The site on the tape measure chaperone posed a problem of fitting hydrophobic surfaces together. Aromatic and aliphatic side chains lay spread over several helices and loops, with charged groups among them, and a 93-residue minibinder had to cover the former without burying the latter unpaired. All structures and binding outcomes here were predicted from modelled interfaces; none was measured.

Target sequence: MTREQYLTLCESLGQAPDPALLPAELEDFPEIVRVGITIYNNLLDQYVPGDLPAYIGKDKSSLPVLFEIYAITELVEKEFILNIINIFDTKAVQASKKRIEQLGKKSKTKPTTKPHSRPGGK

Starting binder: MYRRKVTLGEYFIEKPPKHPSPTANLLVEAQAKQLPEYLKELEELLDEGSEEVKEEYERVKKLSKRFMKFFKKWRKKAKKAEKKMKAFEKKAQ

## Mutant 1

The first mutant was L8I+P17V+L26E+Q34Y. The binder's Leu8 lay on target Val76, Glu79 and Phe80, its Pro17 on Phe29, and its Leu26 on Phe88 and Lys91, while its Gln34 grazed Asn83 and Ile87. Computed binding went down relative to the start, and no reliable pose emerged. A carboxylate beside target Phe88 was one plausible cost.

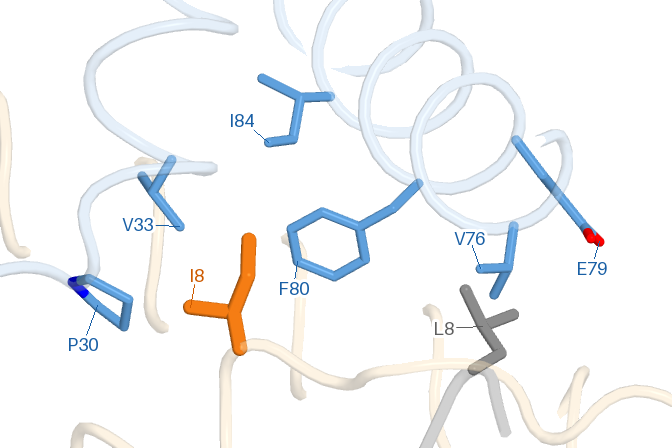
L8I overlaid on the earlier pose near target Val76, Glu79 and Phe80, with the old side chain gray, the new one orange and target residues blue. In every panel, a dashed line is a polar contact in that particular model; the text goes by what most predictions agree on, which may be fewer bonds.

## Mutant 2

Q31M replaced a glutamine in binder helix 2 that had no lasting target contact. It outperformed the start in silico and was kept. Met31 made no steady contact either, but binder Phe12 and Thr23 gained target Phe29, and His19 gained target Ala20, while some packing on target Val76 and Phe80 disappeared. The benefit was probably indirect, through how the binder settled.

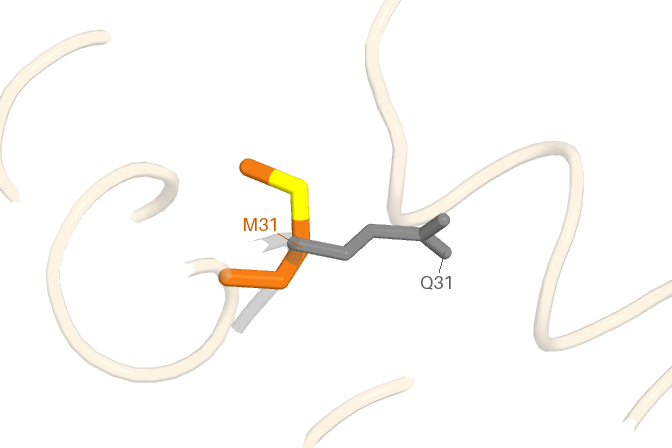
Q31M, with no target residue near enough to draw.

## Mutant 3

In Y11S+P17I+A30Y, binder Tyr11 had covered target Pro30, Ile32 and Phe80, Pro17 had touched target Phe29, and Ala30 target Ile87. The predicted effect was strongly negative. Ile17 kept its partner, but Ser11 retained only target Pro30, and Tyr30 traded target Ile87 for Phe80 and a hydrogen bond to Asn83. Serine may have been too short and tyrosine too bulky.

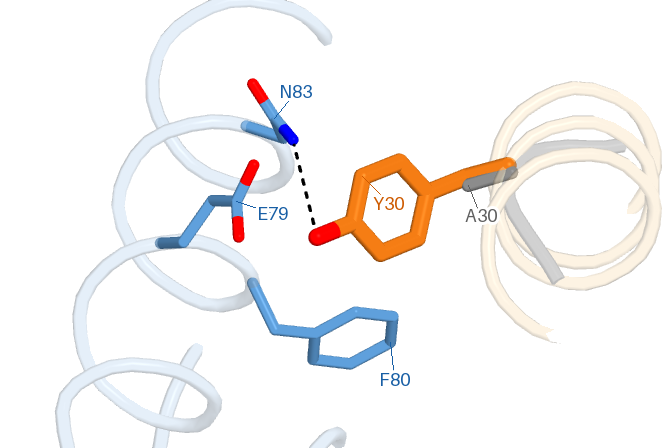
A30Y near target Glu79, Phe80 and Asn83, with the old binder overlaid on the new pose.

## Mutant 4

P17K+L26Q+E89Y altered binder residues resting on target Phe29 (Pro17), on Ile87, Phe88 and Lys91 (Leu26), and on Met1 (Glu89). Computed binding went down sharply, leaving the docking uncertain. Two nonpolar contacts had been handed to polar side chains, a likely liability.

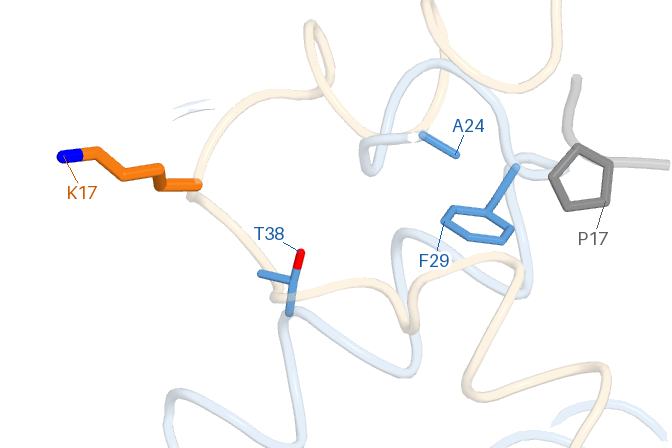
P17K overlaid on the earlier pose near target Ala24, Phe29 and Thr38.

## Mutant 5

Next came Y11K+I13L+E55K+A87K. Of these binder residues, only Tyr11 steadily touched the target, at Pro30, Ile32 and Phe80. The mutant outperformed the best design so far in silico, and all four changes were carried forward. Lys11 still lay on target Ile32 and Phe80, presumably through its methylenes, the other three made no steady contact, and binder Lys5 gained a salt bridge to target Glu79. Added positive charge might have suited this acidic target, though no change was isolated.

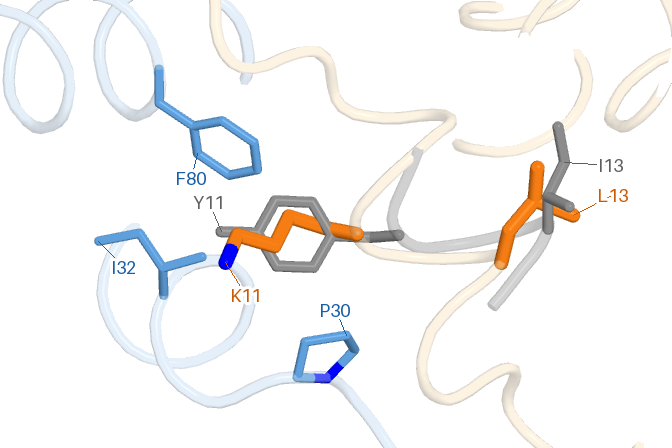
Y11K and I13L with target Pro30, Ile32 and Phe80.

## Mutant 6

A24M+Q34M+F88Q changed binder Ala24, which faced target Phe29; Gln34, hydrogen-bonded to target Asn83; and Phe88, which spanned target Tyr6, Leu9, Cys10, Leu13 and Gln15. It underperformed badly in silico and could not be placed with confidence. Crowding at 24, a forfeited hydrogen bond and an amide on a greasy patch were all possible causes.

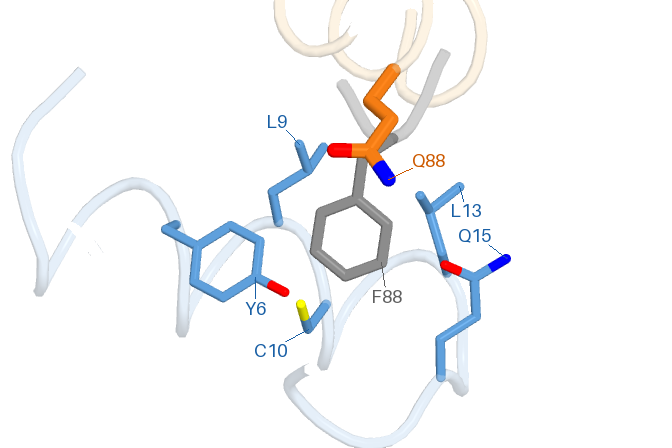
F88Q with target Tyr6, Leu9, Cys10, Leu13 and Gln15.

## Mutant 7

Before K11P+P22A+L27R+M85W, binder Lys11 touched target Ile32 and Phe80, and Pro22 touched target Met1 and Thr2. Binder Leu27 met target Ile87 and Phe88, while Met85 met target Met1, Tyr6, Leu21 and Pro23. The predicted effect was heavily negative, with no trustworthy pose. Arginine in a hydrophobic contact and proline in helix 1 were the obvious suspects.

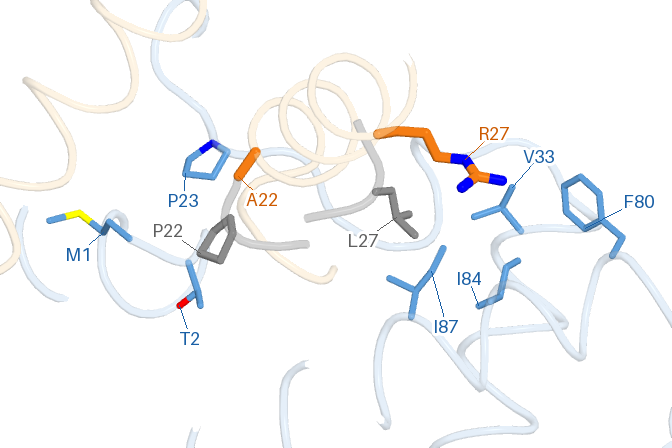
L27R and P22A overlaid on the earlier pose near target Met1, Thr2, Ile84 and Ile87.

## Mutant 8

L8P+V28I+F88V involved binder Leu8, on target Phe80; Val28, with no steady contact; and Phe88, on the target patch from Tyr6 to Gln15. Computed binding went up, making this the best design so far. Pro8 and Ile28 had no steady partners, and Val88 touched only target Leu9. However, binder Val6 gained target Val76, and Lys15 gained target Phe29 and Pro30. The large ring at 88 was dispensable here, and the gain may have come from reseating the binder.

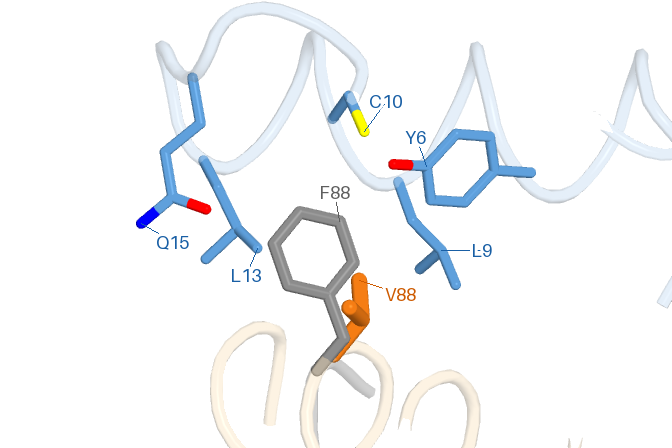
F88V with target Tyr6, Leu9, Cys10, Leu13 and Gln15.

## Mutant 9

K11R+F12Q+L27A+K91E altered four packing residues. Binder Lys11 lay on target Pro30, Ile32 and Phe80; Phe12 on target Phe29, Pro30 and Val33; Leu27 on target Ile84, Ile87 and Phe88; and Lys91 on target Leu13. Computed binding went down steeply and the pose became unreliable. Giving up both Phe12 and Leu27 probably stripped hydrophobic surface from the middle of the interface.

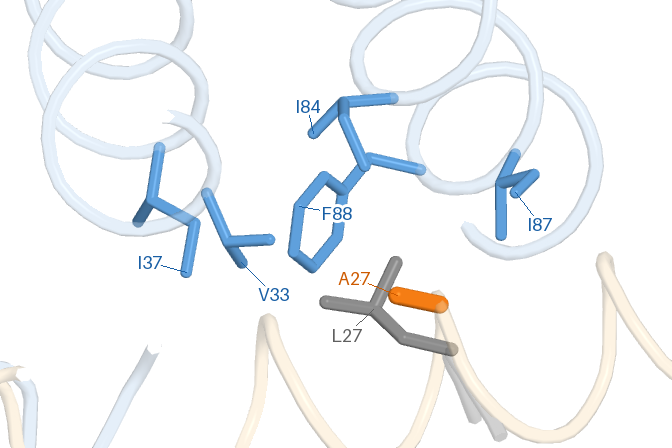
L27A overlaid on the earlier pose near target Val33, Ile84, Ile87 and Phe88.

## Mutant 10

With K5E+K11F+E89K, the binder residues replaced were Lys5, which brushed target Val76 and Glu79; Lys11, on target Pro30, Ile32 and Phe80; and Glu89, on target Met1 and Leu9. In silico, it underperformed by a wide margin. Phe11 lost target Pro30, Lys89 lost target Leu9, and binder His19 lost its hydrogen bond to the backbone of target Ala20. Glu5 remained near target Glu79, so repulsion may have contributed.

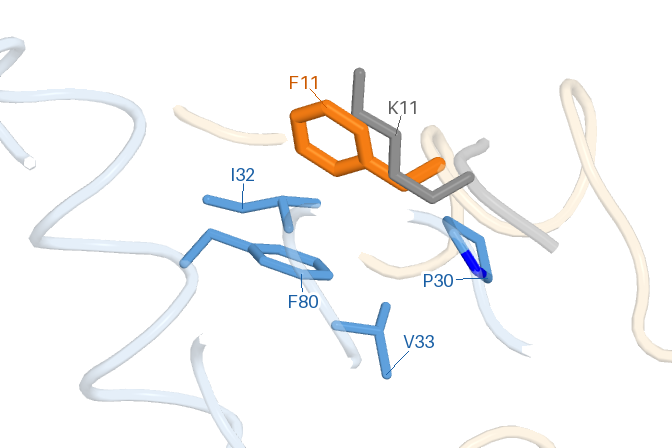
K11F with target Pro30, Ile32, Val33 and Phe80.

## Mutant 11

In F12Y+P22D+A24L+A30L, binder Phe12 and Ala24 had shared target Phe29, Pro22 had met target Met1 and Thr2, and Ala30 target Ile87. The predicted effect was large and negative, and no convincing complex formed. Two leucines may not have fitted where methyl groups had sat.

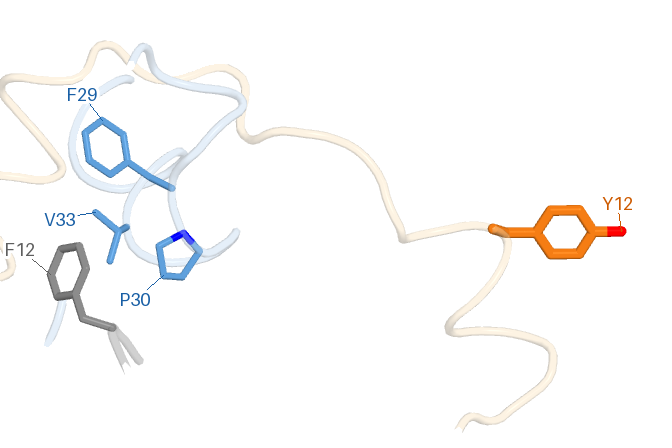
F12Y overlaid on the earlier pose near target Phe29, Pro30 and Val33.

## Mutant 12

K11R+P16D+A24G changed binder Lys11, on target Pro30, Ile32 and Phe80; Pro16, a loop residue without steady contact; and Ala24, on target Phe29. Computed binding went far down, without a dependable pose. Removing a proline and adding a glycine might have loosened the loop and the start of helix 2.

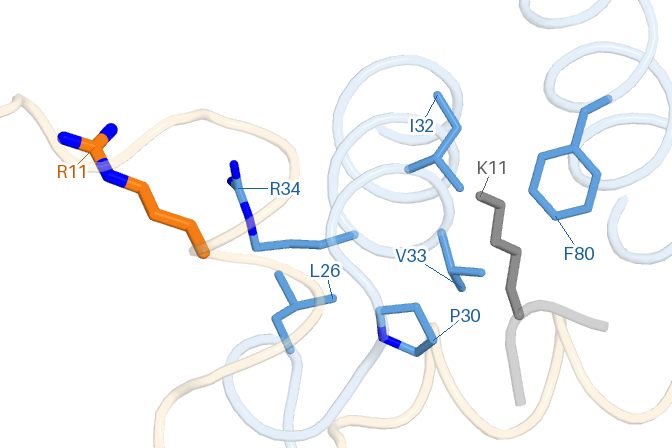
K11R overlaid on the earlier pose near target Pro30, Ile32, Arg34 and Phe80.

## Mutant 13

For A24S+A30L+Q34H+K91R, the old binder residues had contacted target Phe29, Ile87, Asn83 and Leu13, respectively. This mutant underperformed severely in silico, its placement unresolved. Ser24 added polarity beside an aromatic ring, Leu30 added bulk, and His34 may have missed the glutamine's hydrogen bond; their effects could not be separated.

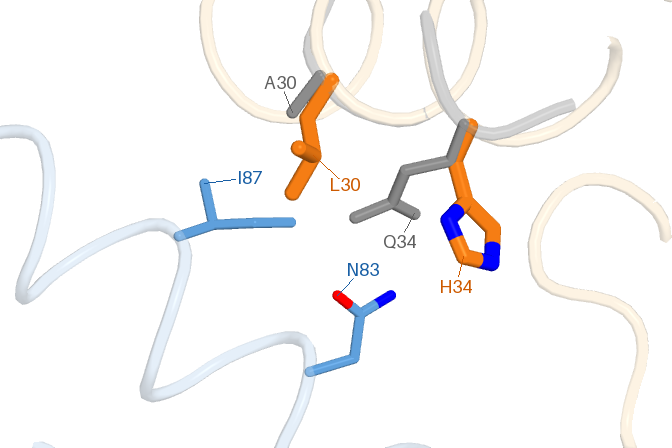
A30L and Q34H overlaid on the earlier pose near target Asn83 and Ile87.

## Mutant 14

R4A+F12L+L26P+L27V replaced binder Arg4, which skimmed target Val76; Phe12, on target Phe29, Pro30 and Val33; and Leu26 and Leu27, which shared target Ile87 and Phe88. The predicted effect was markedly negative, and no pose could be trusted. Proline likely distorted helix 2, while the smaller residues at 12 and 27 offered less packing surface.

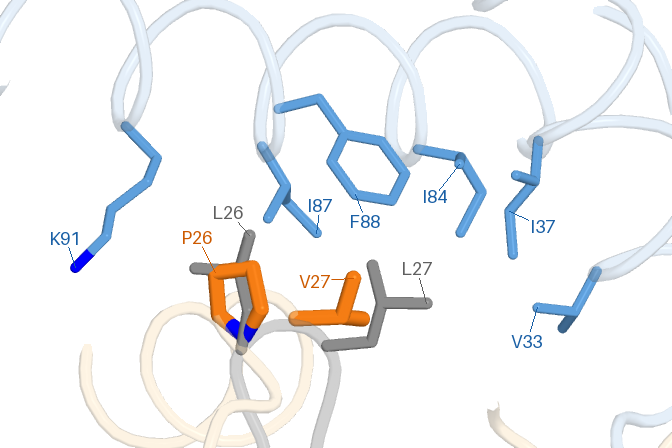
L27V and L26P overlaid on the earlier pose near target Ile84, Ile87, Phe88 and Lys91.

## Mutant 15

A81I enlarged an alanine in binder helix 3 that only just reached target Leu21. Computed binding was essentially unchanged, and the change was not kept. Ile81 packed against that leucine, and binder Pro20 gained a backbone hydrogen bond with target Ala24. Extra contact here apparently added little.

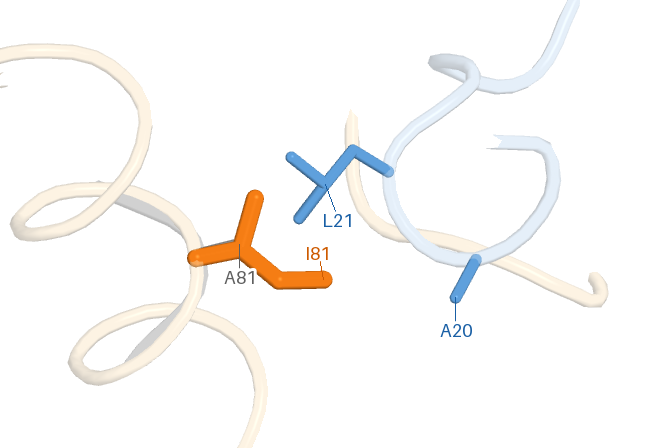
A81I with target Ala20 and Leu21.

## Mutant 16

A30G removed the binder methyl group that rested on target Ile87. Computed binding went down a long way. Gly30 hardly reached the isoleucine, binder Gln34 shifted its hydrogen bond to the backbone of target Asn83, and Lys15 lost target Phe29. This single change showed that Ala30 mattered, probably both for close packing and for stabilizing the helix.

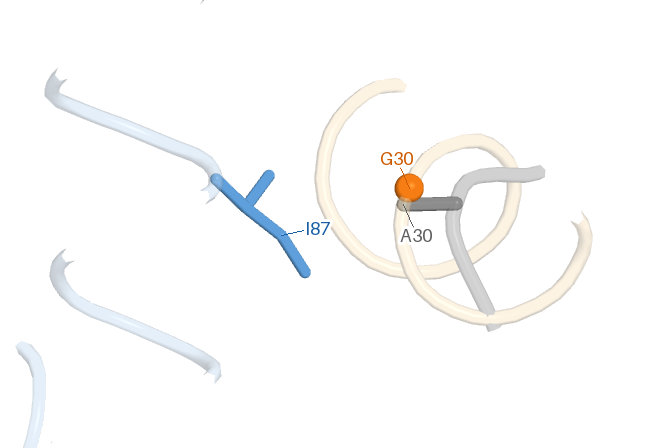
A30G with target Ile87.

## Mutant 17

K11M+P17W+K91W replaced binder Lys11, on target Pro30, Ile32 and Phe80; Pro17, on target Phe29; and Lys91, on target Leu13. It greatly underperformed the best design so far in silico. Each new residue added a target partner: Val33 for Met11, Asp28 for Trp17 and Gln15 for Trp91. Yet binder Phe12 lost target Pro30 and Val33, and His19 its bond to target Ala20, suggesting that the newcomers displaced better contacts.

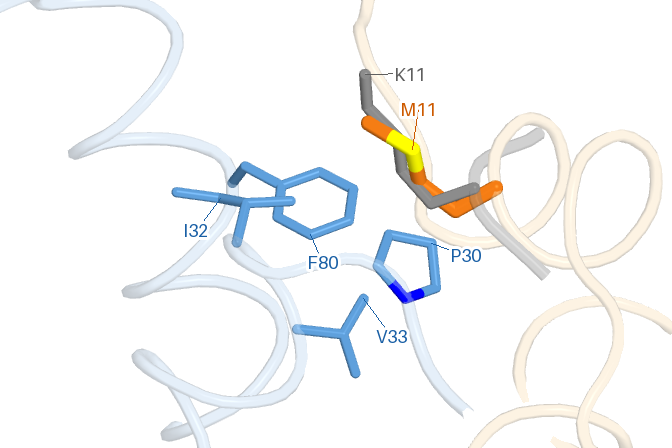
K11M with target Pro30, Ile32, Val33 and Phe80.

## Mutant 18

In L26F+A30G+Q34N, binder Leu26 had lain on target Ile87, Phe88 and Lys91, Ala30 on target Ile87, and Gln34 had bonded to target Asn83. The predicted effect was deeply negative. Phe26 lost target Ile87, Gly30 only grazed it, and the shorter Asn34 made no hydrogen bond. A30G had been very costly alone and could have accounted for much of this.

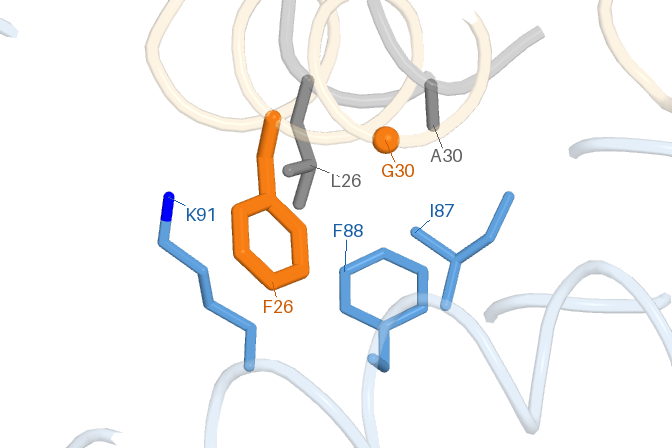
L26F and A30G with target Ile87, Phe88 and Lys91.

## Mutant 19

T23Y+L26A+K84Y changed binder Thr23, on target Phe29 and Phe88; Leu26, on target Ile87, Phe88 and Lys91; and Lys84, on target Leu21. Computed binding went down. Tyr23 added target Leu26, Ile37 and a hydrogen bond to Asn41, and Tyr84 added target Tyr6, but Ala26 lost target Ile87. That loss may have outweighed the gains, though the contacts did not settle it.

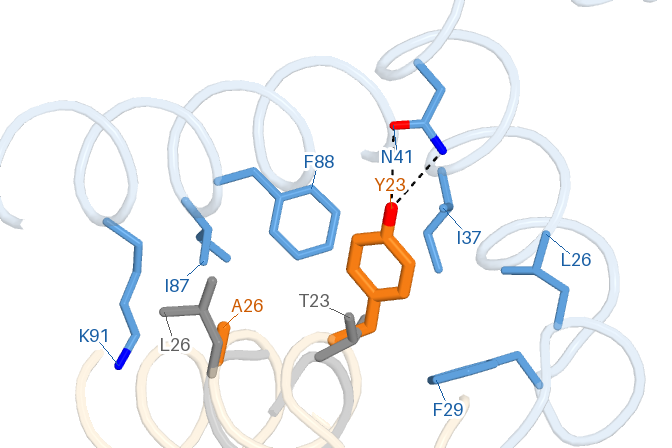
T23Y and L26A with target Phe29, Ile37, Asn41, Ile87 and Phe88.

## The resulting design

Mutant 8 was the best overall, carrying L8P+Y11K+I13L+V28I+Q31M+E55K+A87K+F88V. It far outperformed the start in silico, with a confidently modelled interface.

Final binder: MYRRKVTPGEKFLEKPPKHPSPTANLLIEAMAKQLPEYLKELEELLDEGSEEVKKEYERVKKLSKRFMKFFKKWRKKAKKAEKKMKKVEKKAQ

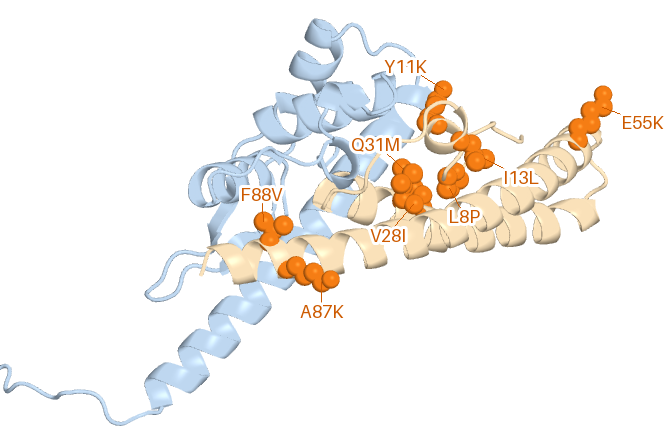
The final complex, with the target pale blue, the binder pale orange and side chains differing from the start as orange spheres.

The predictions favored close hydrophobic packing on the target's Phe29, Pro30, Val33, Phe80, Ile84, Ile87 and Phe88. On the binder, that meant phenylalanine at 12, leucines at 26 and 27, and alanines at 24 and 30. Methionine was preferred to glutamine at 31 and ended up against target Phe80. Only the preferences at 30 and 31 rested on single changes; the others were inferred from combinations.

Around this core, the favored binder kept lysine at 11, proline at 17, His19 bonded to the target backbone, and Gln34 bonded to target Asn83. In helix 3, Met85 covered target Met1, Tyr6, Leu21 and Pro23, and valine sufficed at 88. The predictions argued against polar replacements for the core leucines, glycine or bulk at the two alanines, and proline in the middle of helix 2. Larger side chains that merely added contacts brought no predicted gain.